# Minibinder design against a Shewanella diguanylate cyclase domain-containing protein

A phenylalanine on a helix rich in glutamate and aspartate was the most distinctive residue of this site, an aromatic ring in acidic surroundings. The target was a diguanylate cyclase domain-containing protein from Shewanella, and the binder was a 77-residue miniprotein with two helices. Every structure and binding outcome here was computed, and none was measured by experiment.

Target sequence: MIFSFRNSGFRDPETGVYNQTYFLEVFNREWHRHLREKEQLTLVFLRPHLHETYHHPGLLESLTNNIEKCLLRATDMIARLDDDLFAIGLFNISDHGIEIVVERIEQCMDTFVQEYERDHSFSLGYKIAAVGCRPTREKSLETLFEKVDQLSDELEHNANQHLLSSM

Starting binder: HHRRRRSGRKSAIRRIIRALKEAIEELAKILERLRERRKKASGEDAAELEEEEAEIERFLEFLRRMLRFFRRLARRR

In the starting model, the binder's second helix lay against that phenylalanine, target F145, and against target L24, L141 and the N-terminal stretch. The first helix reached target Q20, T21 and D82. All swaps were in the binder, and each mutant was compared with the baseline, the best design up to that point.

Mutant 1. The F59I substitution reduced predicted affinity for the target. Binder F59, on the second helix, had packed against target I2, T21 and E25, and with isoleucine there the model could not place the binder reliably. A shorter, branched side chain may have been unable to span those residues in this design.

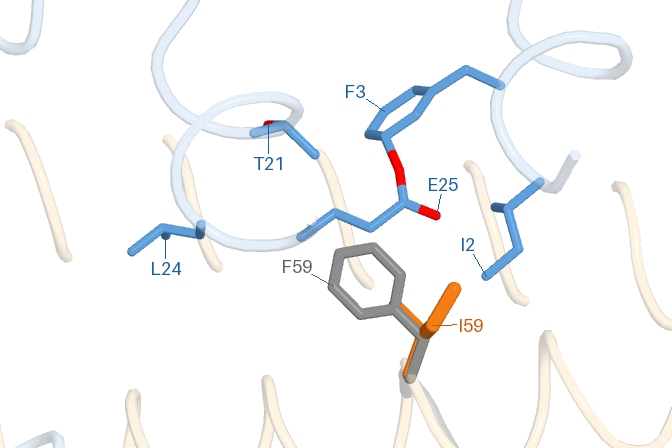
F59I overlaid on the earlier pose near target I2, T21 and E25, with the old side chain gray, the new one orange and target residues blue. In every panel, a dashed line is a polar contact in that particular model; a bond that most other predictions lack is treated as absent in the text.

Mutant 2. The R9N, S11Y, E26S and I56A variant seemingly had lower computed affinity than the baseline, and no dependable pose. The swaps removed binder R9's salt bridge to target D149, E26's salt bridge to target R6 and I56's packing on target I2, while S11 had only grazed target D82. Lost charge pairing was a plausible cause, but no swap was isolated.

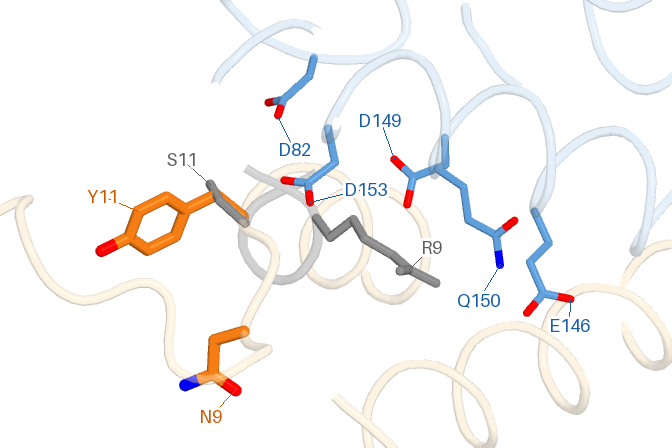
R9N and S11Y overlaid on the earlier pose near target D82, D149 and D153.

Mutant 3. For R6K, S11K and E26Q, the model gave essentially unaltered binding. The new binder K6 rested on target H157, K11 found no steady partner, and Q26 gave up the salt bridge to target R6. That bridge therefore looked dispensable, at least alongside these swaps. The starting design remained the baseline.

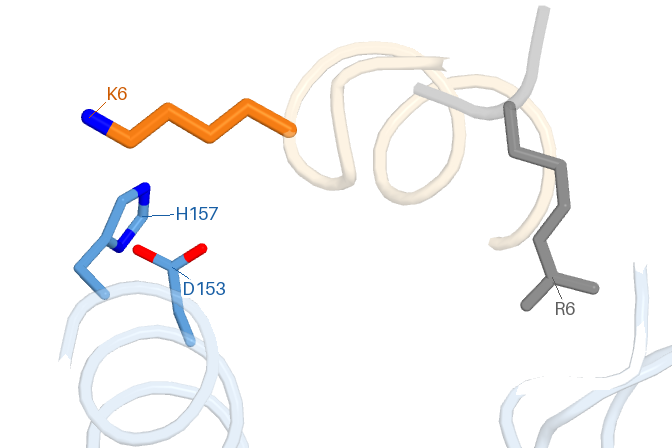
R6K near target D153 and H157, with the old binder overlaid on the new pose.

Mutant 4. The effect of I30W, L34M, E52N and R65H on predicted binding was detrimental. Binder I30, L34 and E52 had all packed on target F5, and R65 had paired with target E142. Tryptophan might have crowded F5, and histidine is a shorter, mostly uncharged partner for glutamate, but the uncertain pose left both ideas untested.

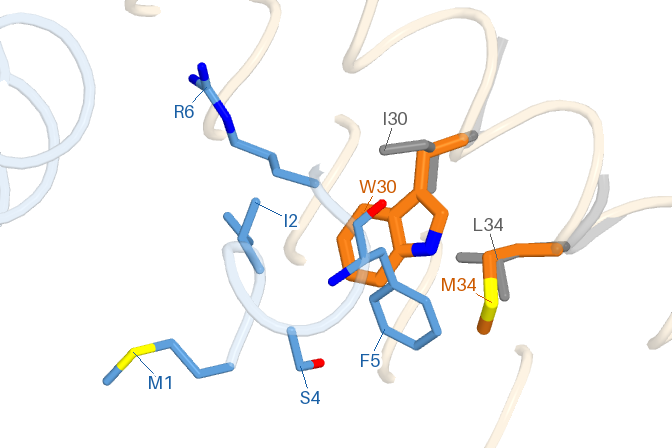
I30W and L34M overlaid on the earlier pose near target I2, F5 and R6.

Mutant 5. For the L27I, E55D, F62Y and F69I variant, modelled binding deteriorated and no convincing complex formed. Binder L27 and E55 had lain near target I2, F62 had packed on target L24, N28 and L141, and F69 on target E142 and E146. Adding a hydroxyl to one ring and removing the other could each have disturbed the packing of the second helix.

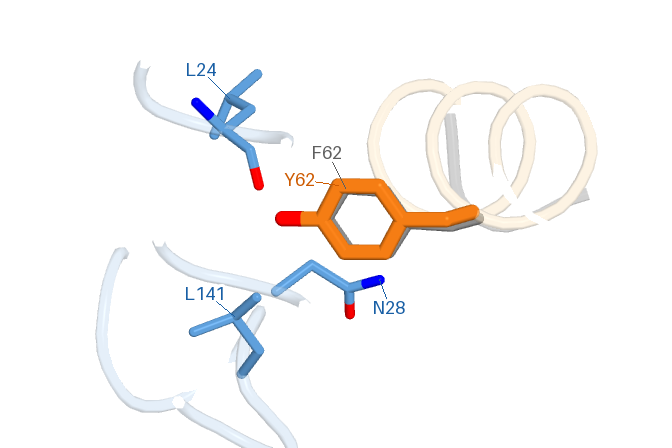
F62Y overlaid on the earlier pose near target L24, N28 and L141.

Mutant 6. The M66F form of the binder was predicted to grip the target more tightly. In the middle of the second helix's binding face, methionine had touched target E142 and F145. Phenylalanine kept both and also reached target L24 and L141. The broad, rigid ring apparently filled the nonpolar patch between two target helices more completely. This mutant became the baseline.

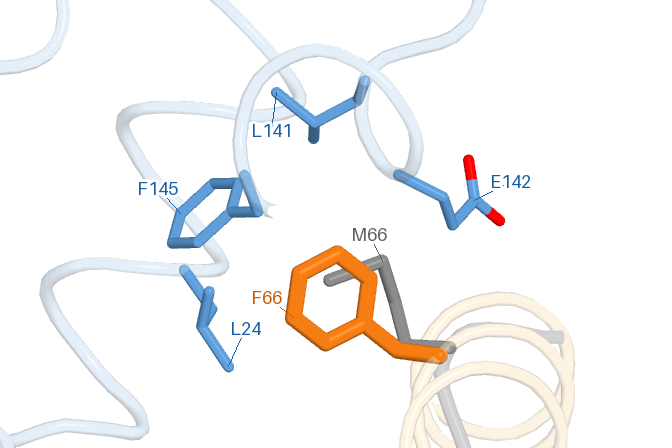
M66F with target L24, L141, E142 and F145.

Mutant 7. The F59L substitution sharply reduced predicted affinity. The ring that had covered target I2, T21 and E25 was gone, and the binder had no reliable placement. Leucine retained the hydrophobic character, so this baseline seemed to depend on the ring's size or flat shape as well.

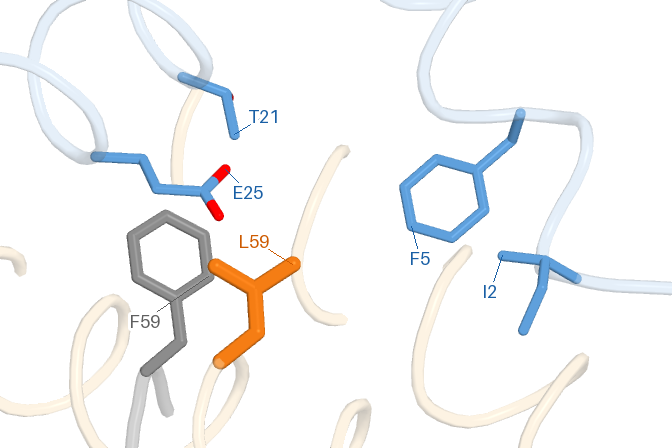
F59L with target I2, F5, T21 and E25.

Mutant 8. The R5Y variant's computed affinity was seemingly the same as the baseline's. In the binder's N-terminal loop, R5 had lacked a steady partner, whereas tyrosine packed on target H49 and H51 and hydrogen-bonded to target H49 and E156. Salt bridges from binder R9 to target D153 and from binder R77 to target D149 were lost, perhaps offsetting the gain. The swap was not kept at this step.

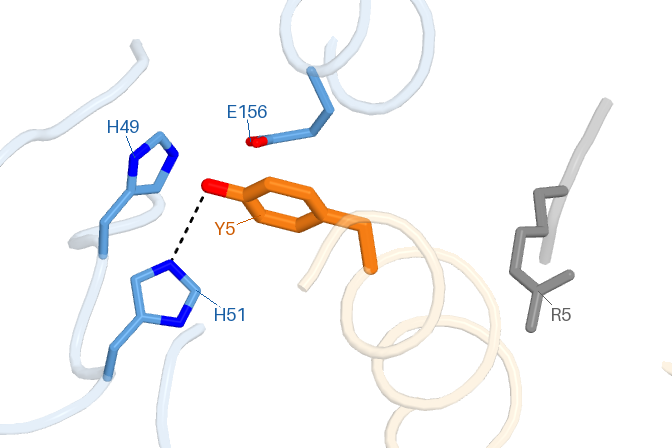
R5Y near target H49, H51 and E156, with the old binder overlaid on the new pose.

Mutant 9. For L20T, F59H and R77T, the model gave severely impaired binding and no trustworthy pose. Binder L20 had brushed target Q20 and L24, and R77 had paired with target D149. Histidine kept a ring at position 59, but a smaller and more polar one that may have suited target I2 poorly. Its share of the loss could not be separated.

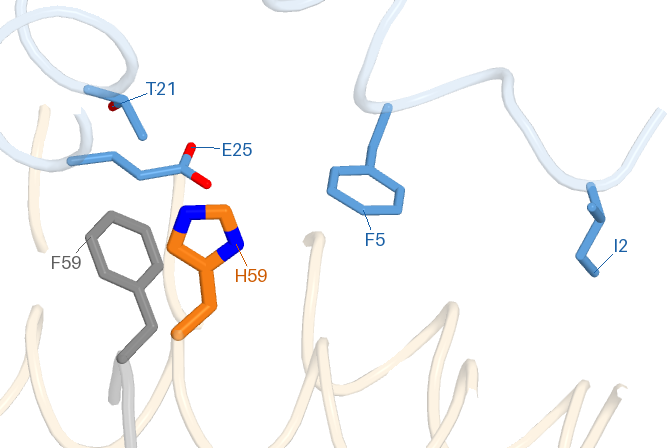
F59H with target I2, F5, T21 and E25.

Mutant 10. The effect of R15M, F62Y and R76Y on predicted binding was strongly detrimental, leaving the pose unresolved. The swaps removed the charges that had paired binder R15 with target D82 and binder R76 with target E146. They also again put a hydroxyl on the ring facing target L24 and L141. Both mutants containing F62Y fared worse, though neither tested it alone.

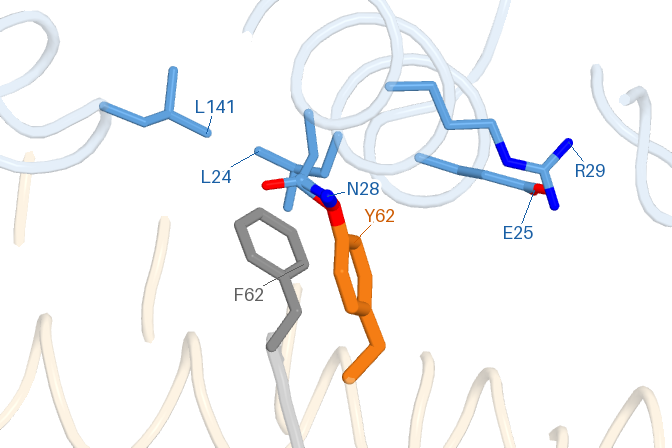
F62Y with target L24, N28 and L141.

Mutant 11. For the R3T, R65S and F66H variant, modelled binding deteriorated greatly, with no settled pose. Binder R3 had made no steady contact, but R65 had bridged to target E142, and F66 had covered target L24, L141 and F145. A polar imidazole in that oily patch was a likely liability, possibly compounded by the lost salt bridge.

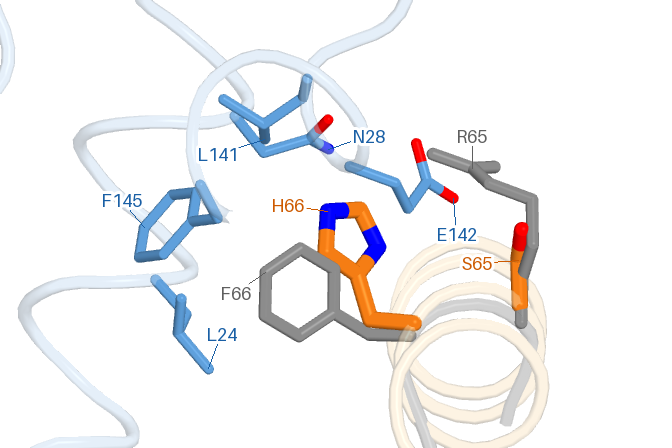
F66H and R65S overlaid on the earlier pose near target L24, L141, E142 and F145.

Mutant 12. The F59N form was predicted to grip the target far less tightly and could not be placed with confidence. A small, polar amide presumably offered little to replace the ring's packing on target I2, T21 and E25.

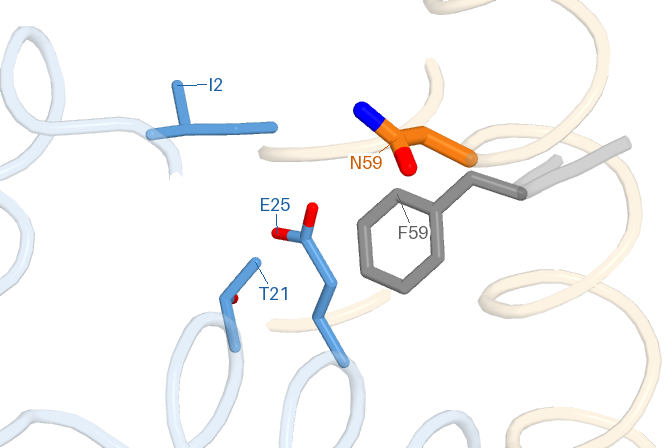
F59N with target I2, T21 and E25.

Mutant 13. The R9F substitution greatly reduced predicted affinity. Binder R9, on the first helix, had formed salt bridges with target D149 and D153, and the mutant had no dependable pose. Phenylalanine cannot pair with carboxylates, which suggested that this acidic stretch called for a positive charge.

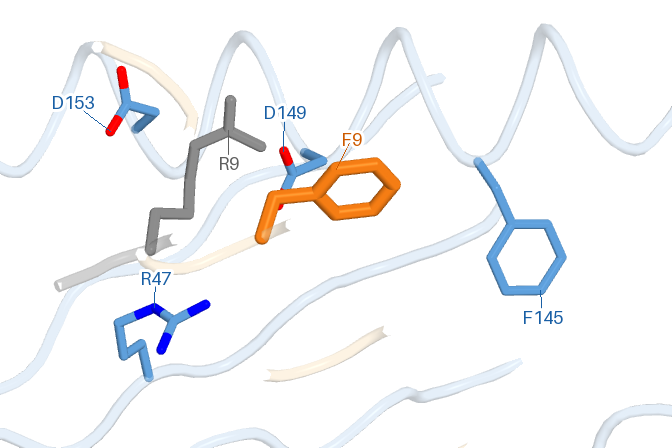
R9F with target R47, F145, D149 and D153.

Mutant 14. The R5Y, A23D and F70W variant seemingly had far higher computed affinity than the baseline. Binder A23 had simply packed on target T21, while aspartate added a hydrogen bond to it and a salt bridge to target R6. Binder W70 kept the old ring's packing on target F145 and hydrogen-bonded to target Q20, as an indole can and a phenyl ring cannot. Binder Y5 had no steady contact here and had been neutral alone, so the other swaps were the likelier contributors. All three were carried into the new baseline.

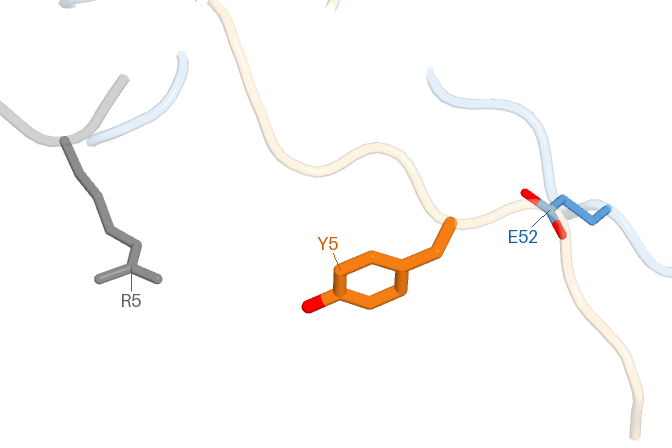
R5Y near target E52, with the old binder overlaid on the new pose.

Mutant 15. For I13F, I16M, I56T and F59L, the model gave improved binding. Binder M16 kept isoleucine's packing on target L81 and D82 and added a backbone hydrogen bond with target Q20. Binder F13 just grazed target D149, and binder L20 now packed on target L24. Binder T56 lost target I2, and L59 retained only target E25. F59L had been very damaging alone, and the contacts did not explain its tolerance here, although the swaps made since or alongside it may have reduced reliance on that end of the interface. This mutant became the baseline.

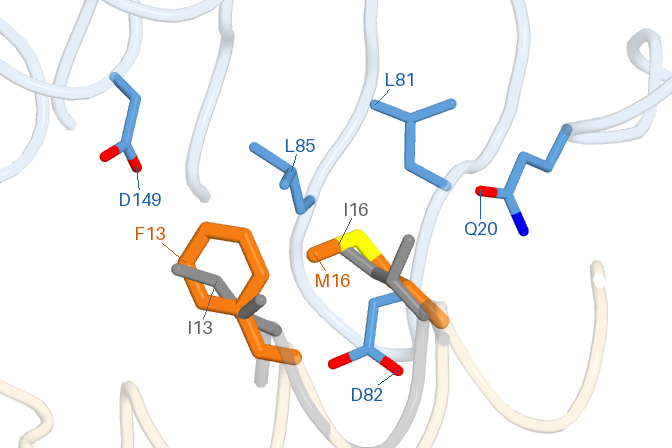
I16M and I13F with target Q20, L81, D82, L85 and D149.

Mutant 16. The effect of H2E, R4A and R76A on predicted binding was neutral. Binder E2 gained a hydrogen bond to target H157, position 4 remained out of contact, and A76 lost the salt bridge to target E146. Either these terminal loop contacts mattered little or the changes cancelled. The baseline stayed as it was.

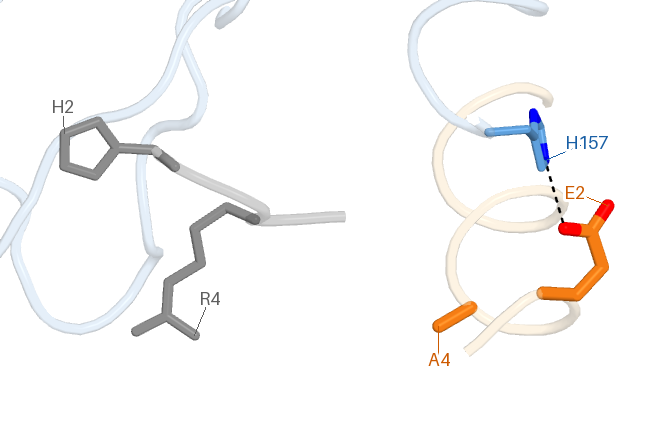
H2E and R4A near target H157, with the old binder overlaid on the new pose.

Mutant 17. For the R15K, D23G, E55Y and L73A variant, modelled binding deteriorated greatly, and the binder shifted. Binder K15 bridged to target D83 in place of D82, and Y55, where glutamate had hardly touched the target, hydrogen-bonded to target E25 and R29. However, G23 lost the hydrogen bond to target T21, and A73 no longer packed on target E146 and D149. The new contacts apparently could not offset those losses, though no single swap could be blamed.

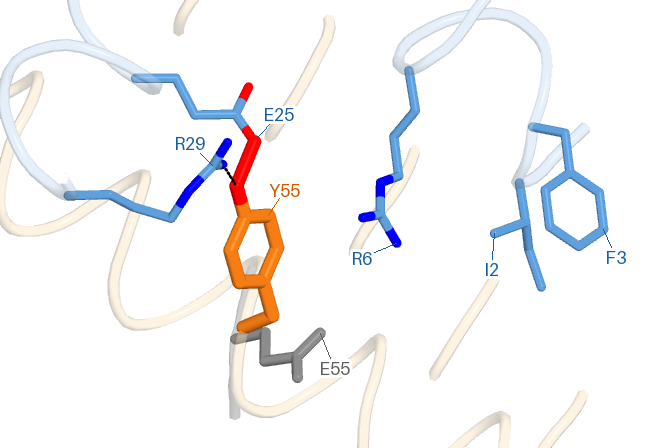
E55Y with target I2, F3, R6, E25 and R29.

The best design overall was mutant 15, carrying R5Y, I13F, I16M, A23D, I56T, F59L, M66F and F70W. Its predicted binding was far better than the starting design's, and its interface was modelled with confidence.

Final binder: HHRRYRSGRKSAFRRMIRALKEDIEELAKILERLRERRKKASGEDAAELEEEEAETERLLEFLRRFLRFWRRLARRR

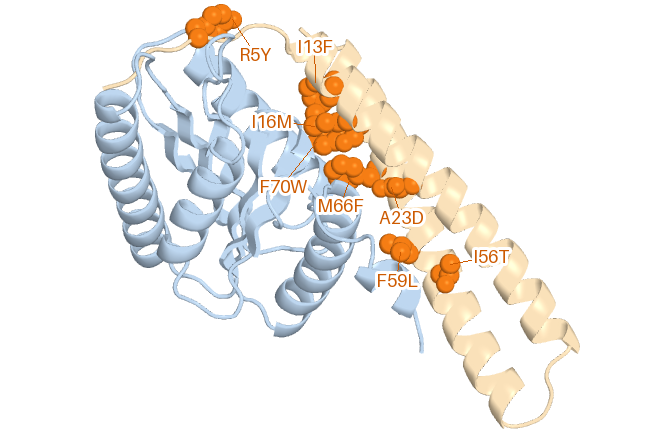
The final complex, with the target pale blue, the binder pale orange and side chains that differ from the start shown as orange spheres.

The predictions favored a nonpolar, aromatic face on the binder's second helix, set against target L24, L141 and F145. Phenylalanine at binder position 66 had the clearest support, with F62 and F69 on either side and L63 and L73 extending the packing. Around that core, the favored designs had hydrogen-bonding partners for target T21 and Q20, supplied by binder D23, W70 and M16, although these swaps were only tested in groups. The acidic rim was matched by arginines, above all binder R9 at target D149, along with R15 at target D82 and R65 at target E142.

The predictions argued against an uncharged ring at binder position 9 and, less directly, against polar rings at 62 and 66 or trimming 23 and 73. Position 59 depended on context: every lone replacement of phenylalanine was unfavorable, yet the best design carried leucine. Extra contacts from the N-terminal loop brought no clear predicted gain.